The target is a head-to-tail adaptor from Caudoviricetes, the tailed phages. Its site is made of helical surfaces and adjoining loops, where hydrophobic side chains lie among charged and polar ones.

The target sequence is: MVEVEDSILKTTKKALNLPADYTAFDQDIIMHINSVFFTLEQLGLGPVGGGFTITGDEETWADYMGIDKYNAVRSYMYLQVRILFDPPTSSFALEALKQQAKEWEWRLNVYIESKPKGVTNV

We start from this 93-residue minibinder: SNKITSEEAHEIWEDLYSAKDDKEVIEVLKKYEKQIDLLAAQFKNGEVPEDEGQLYALLYSLLGLLALVAKKGGEYAKDPIFVKFLKEFNEIN

The predicted pose of the binder on its target:
């Protein structure tokens, strides 16, 4: 099996078309990522006890979600960070991106409601 | 090759995010029809690793723009290339 990058910061930077070794924006991107994790916590996602954040490129999606790598979480992160960091120049395209982010938020809520009671969210 | 590259995905993404209306979205779909076909096939076949963020960004941008054009329901929502891709991308998980 080819090893897949699992760094939250590196994968998010790739979605922003930034090379992993170009670090000029890392602190701004980390701030946005952590803001989205706060929103995800409010939706009911994240490790037991809450408060998940990253500080660099070593934290992984497995650290956040464990073995349950539900792709809607990544999609939501990438879309929201794009809106915050480098939004489309067109208001038409920005509206489309925001609508897509809301659709993934709805899917996340459905996913959360489908989990058995008493199971820790990841 | 038979796969869209990250660089190609970025190029298409840039054009889509500069589109000012449904007409311009359709023009981008026509301009990159082959590459967008490859993107759809790669996702349908499970051939996109989870760390290909540029391909995922393009996928979700297409899903959002196709949905917005469909919602507006004008003449460009009836264009054969739009109908083709709306159907094709609605089948991706």
């Amino acid at each position: 099996m080819v090893e897949v990058e699992d760094s939250i910061l590196k994968t998010t930077k790739k979605a922003l078309n930034l090379p992993a070794d170009y670090t000029a924006f890392d602190q701004d991107i980390i701030m946005h990522i952590n803001s989205v994790f706060f929103t995800l916590e409010q939706l009911g996602l994240g490790p037991v006890g809450g408060g998940f954040t990253i500080t660099g490129d070593e934290e992984t999606w497995a650290d956040y979600m464990g073995i349950d790598k539900y792709n809607a979480v990544r999609s939501y992160m990438y879309l929201q960070v794009r809106i915050l960091f480098d939004p489309p120049t067109s208001s038409f395209a920005l509206e489309a991106l925001k609508q897509q982010a809301k659709e993934w938020e709805w899917r996340l809520n459905v996913y959360i409601e489908s989990k058995p009671k008493g199971v820790t969210n990841v | 090759s038979n796969k869209i590259t990250s660089e190609e995905a970025h190029e298409i993404w840039e054009d889509l995010y500069s589109a000012k209306d449904d007409k311009e979205v359709i023009e981008v779909l026509k301009k990159y029809e082959k590459q967008i076909d490859l993107l759809a096939a790669q996702f349908k076949n499970g051939e996109v690793p989870e760390d290909e963020g540029q391909l995922y960004a393009l996928l979700y941008s297409l899903l959002g723009l196709l949905a917005l054009v469909a919602k507006k329901g004008g003449e460009y929502a009836k264009d054969p290339i739009f109908v083709k891709f709306l159907k094709e991308f609605n089948e991706i998980n």

Nobody has measured binding here; every structure and outcome is a computed prediction. Each mutant is built on, and compared with, the best design so far, which we call the parent sequence. Substitutions are always in the binder.

Is the K72R mutant a stronger binder? No, it is predicted to be weaker. K72, on the binder's third helix, rests against target F92. The mutant cannot be placed reliably on the target, so contacts cannot explain the loss.

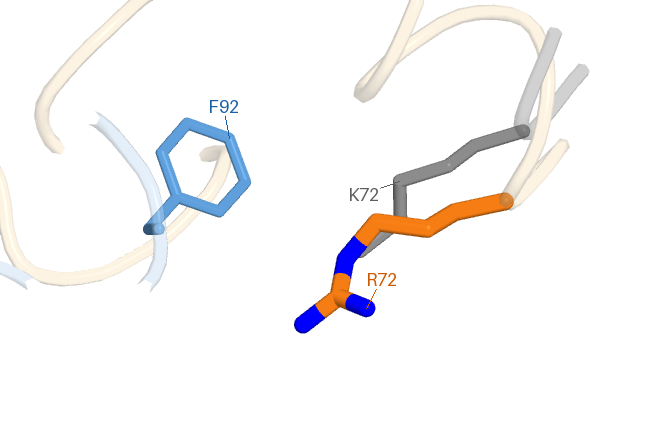
K72R beside target F92, with the old side chain gray, the new one orange and the target blue. Each close-up shows one of several predicted models, with close polar atoms joined by dashes; the description keeps to bonds found in a majority of the models.

Does E50T/D51T leave binding unchanged? No, predicted binding goes down. In the parent sequence, loop residue E50 forms a salt bridge with target R74, while D51 hydrogen-bonds to target E5 and K14. Removing both acids may loosen this loop, although the mutant's position is too uncertain to confirm it.

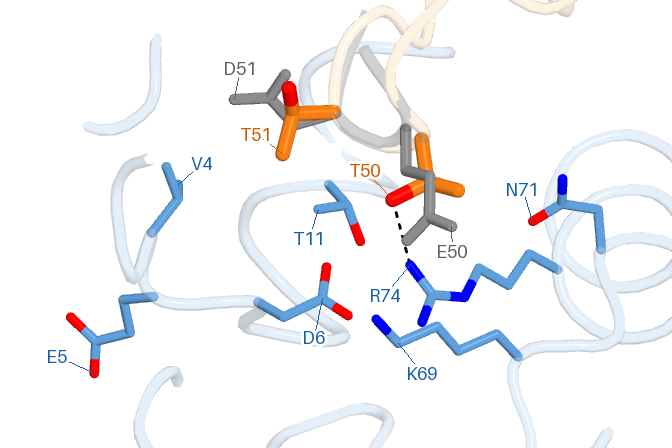
E50T/D51T with target V4, E5, N71 and R74.

True or false: A19V would cost the binder some of its binding. False; it is predicted to gain a great deal. This loop position keeps its backbone hydrogen bond to target S90, and valine now reaches target F92, plausibly covering a hydrophobic ring that alanine is too small to meet. A19V enters the parent sequence.

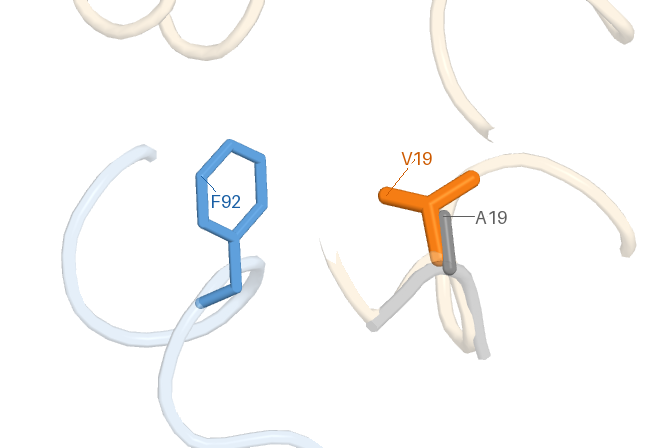
A19V next to target F92.

Does Y17F/E50K/Y60H/L65M strengthen binding? No, modelled binding gets much weaker. F17 lacks the hydroxyl that bonded to the backbone of target D86, and K50 puts a positive charge beside target R74, ending the salt bridge. H60 trades a hydrogen bond to target S75 for one to W104, and M65 adds contact with target A93. The blame cannot be divided among them.

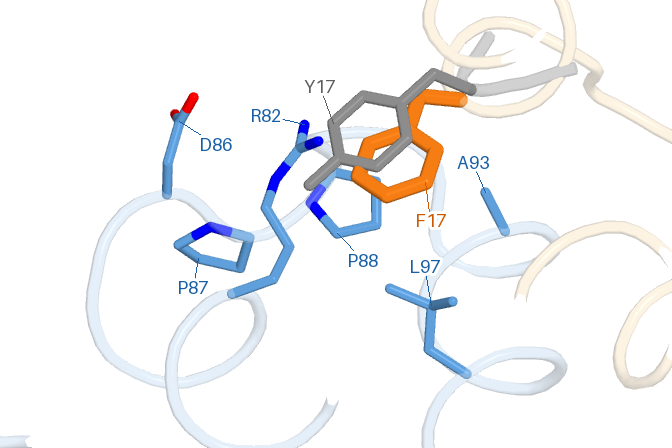
Y17F among target R82, D86, P88 and L97.

Is V19I/E50L/G53M/A57N going to bind worse? Yes, it is expected to. I19 keeps valine's contacts, M53 gains packing around target K14 and Y78, and N57 only grazes the target. L50 gives up the salt bridge to target R74, one possible cause of the decline.

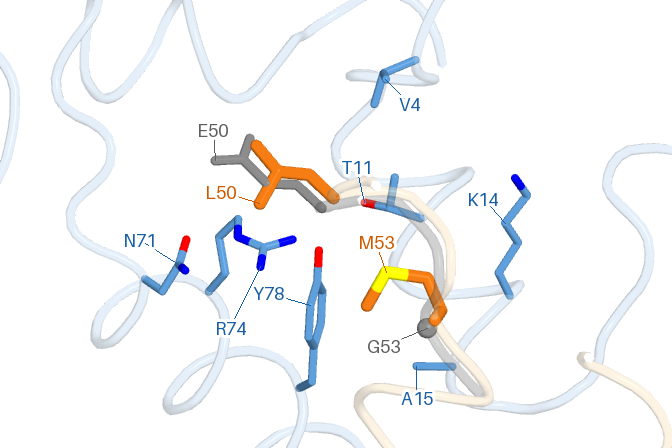
E50L/G53M with target K14, R74 and Y78.

Is the A57I mutant a stronger binder? Yes, far stronger in the prediction. Alanine, on the third helix, hardly reaches target A15, whereas isoleucine settles against target Y78, L79 and R82. The larger hydrophobic side chain probably fills space that was left empty. We carry A57I forward.

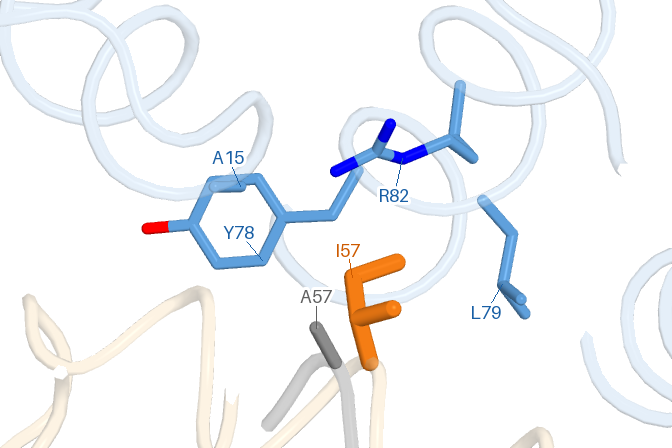
A57I with target A15, Y78, L79 and R82.

Does H10M/L63Q leave binding unchanged? No, computed binding goes up, and both substitutions are kept. M10, on the first helix, stays against target N17 without histidine's hydrogen bond. Q63, on the third, brushes target Q100 just as leucine did. These contacts leave the gain unexplained.

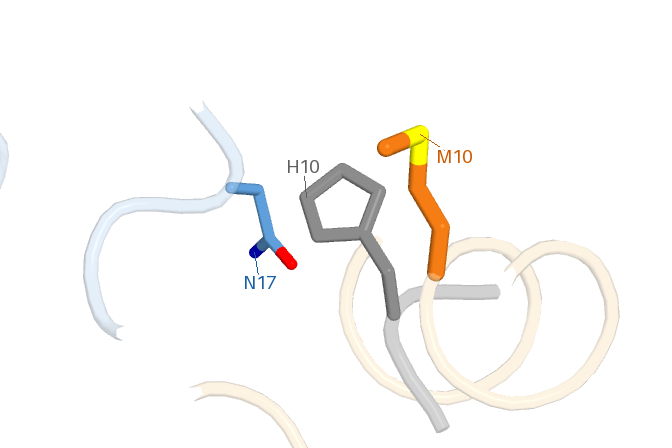
H10M beside target N17.

True or false: M10H/W13T would cost some binding. False; predicted binding stays about level, and the parent sequence stands. H10 regains its hydrogen bond to target N17. Along the same helix, T13 loses most of tryptophan's contact with target R82, which instead pairs with binder E14. Gains and losses may cancel.

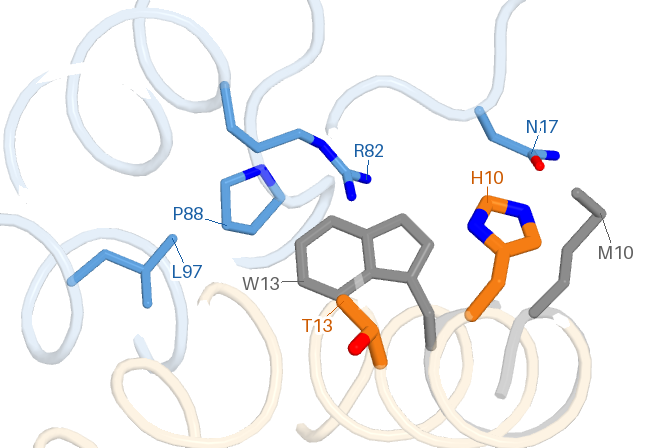
M10H/W13T with target N17 and R82.

Does E50D/I57V strengthen binding? No, it becomes far weaker in the model. Each side chain is only one carbon smaller, yet D50 loses the salt bridge to target R74, and V57 loses target Y78 and L79, retaining A15. Reach appears to matter even when chemistry is conserved, though neither substitution is tested alone.

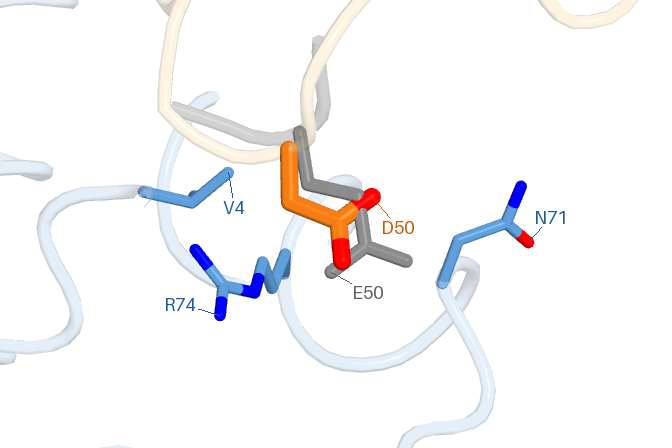
E50D near target V4, N71 and R74.

Is W13Y/E50L/G53F/N93E going to bind worse? Yes, much worse by prediction. Y13 adds a hydrogen bond to target R82, F53 lies against target T11, K14 and Y78, and the terminal E93 remains peripheral. However, L50 loses target R74, and binder Y17 and D51 lose hydrogen bonds to the target backbone. Those losses may outweigh the added contacts.

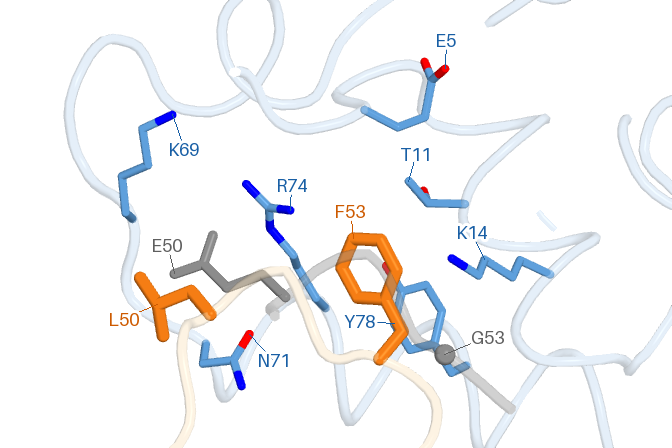
E50L/G53F among target T11, K14, R74 and Y78.

Is the Y60L mutant a stronger binder? No, it is modelled as weaker. From the third helix, leucine still meets target S75, L79 and W104, but it loses contact with target Q100 and has no hydroxyl to bond with S75. In this background, those interactions seem worth having.

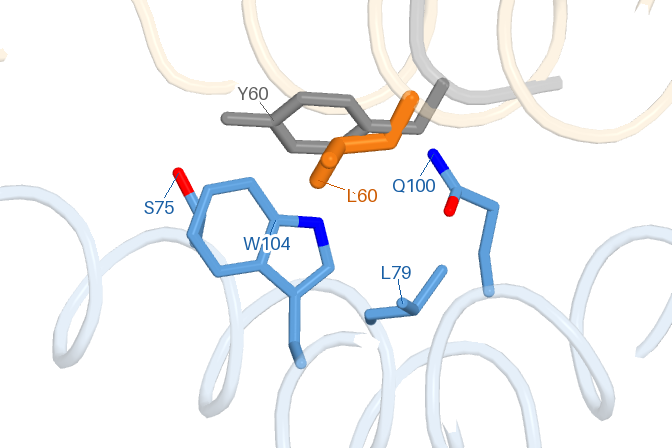
Y60L with target S75, L79, Q100 and W104.

Does D22N/E50Y/Y60M/L68R leave binding unchanged? No, expected binding falls. N22, on the second helix, still only skims target F92. Y50 finds new contacts but forfeits the salt bridge to target R74, M60 loses the hydrogen bond to target S75, and R68 brings charge to the nonpolar target pair F92 and A96. Any of these last changes could contribute.

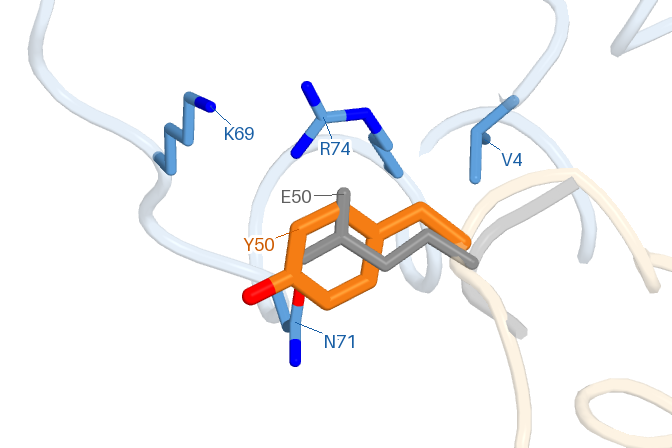
E50Y near target K69, N71 and R74.

True or false: I57T would cost the binder some of its binding. True, and the predicted loss is large. Threonine makes a hydrogen bond to the backbone of target A15 but abandons the packing against target Y78 and L79. A polar bond seems a poor replacement for hydrophobic bulk here.

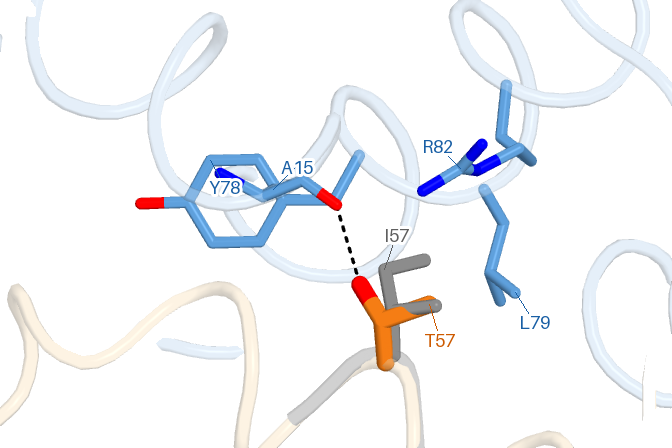
I57T with target A15, Y78, L79 and R82.

Does W13L/Q54P/I57S/L68K strengthen binding? No, computed binding drops sharply. S57 loses target Y78 and L79, as threonine did, which may be enough. In addition, L13 withdraws from target R82, K68 sets a charge beside target F92, and P54, though still touching target K14, could disturb the third helix.

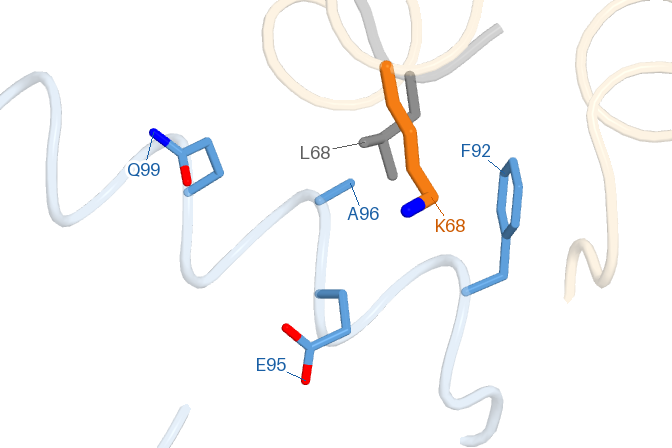
L68K beside target F92, E95 and A96.

Is G53E/I57A going to bind worse? Yes, it is predicted to be far worse. E53, early in the third helix, gains a salt bridge to target R74, but A57 makes no lasting contact and the binder shifts on the target. The new charge pair apparently cannot make up for the missing isoleucine.

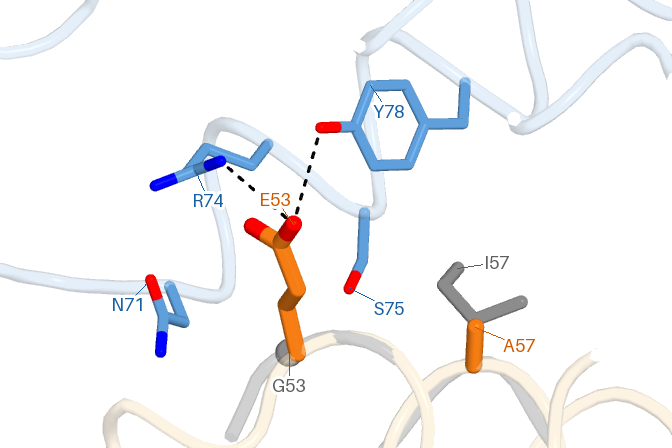
G53E/I57A near target R74 and Y78, with the old binder overlaid on the new pose.

Is M10H/W13I/Y60L/L68V a stronger binder? Yes, it is predicted to be, and it becomes the parent sequence. H10 hydrogen-bonds to target N17, and with the smaller I13, target R82 engages binder E14 and Y17. V68 stays against target F92 and A96, while L60 this time keeps target Q100. Y60L alone was unfavorable, so its effect may depend on its companions, or they may outweigh it.

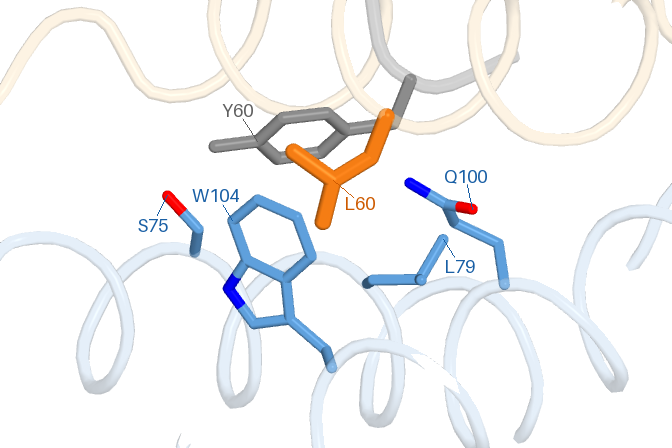
Y60L in the combined mutant, with target S75, L79, Q100 and W104.

That mutant is the best overall, with a confidently modelled interface and far better predicted binding than the start. It carries W13I/A19V/A57I/Y60L/L63Q/L68V, and its sequence is: SNKITSEEAHEIIEDLYSVKDDKEVIEVLKKYEKQIDLLAAQFKNGEVPEDEGQLYILLLSLQGLLAVVAKKGGEYAKDPIFVKFLKEFNEIN

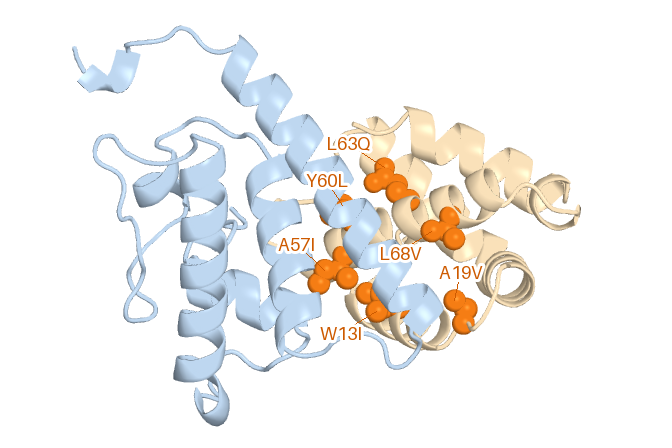
The final complex, with the target pale blue, the binder pale orange and side chains that differ from the start as orange spheres.

So what does this target want from a binder? Most clearly, the predictions favor isoleucine at binder position 57, against target Y78 and its neighbors, and valine at 19, beside target F92. Each brings a large predicted gain alone, and every mutant that replaces I57 with something smaller or polar fares far worse.

Around those positions, the favored design sets hydrophobic side chains at binder 65 and 68 against target F92 and A96, and at 60 against target L79 and W104, where the choice between tyrosine and leucine depends on accompanying substitutions. Binder Y17 holds the target loop at T89 and S90 through backbone hydrogen bonds. Acids at binder 50 to 52 face target R74 and K14, while binder E14 pairs with target R82.

The predictions argue against arginine at binder 72 and, less firmly, against replacing E50, enlarging G53 or placing a positive charge at 68, all of which appear only in combinations. They favor keeping the hydrophobic fit intact over trading it for an extra hydrogen bond or salt bridge.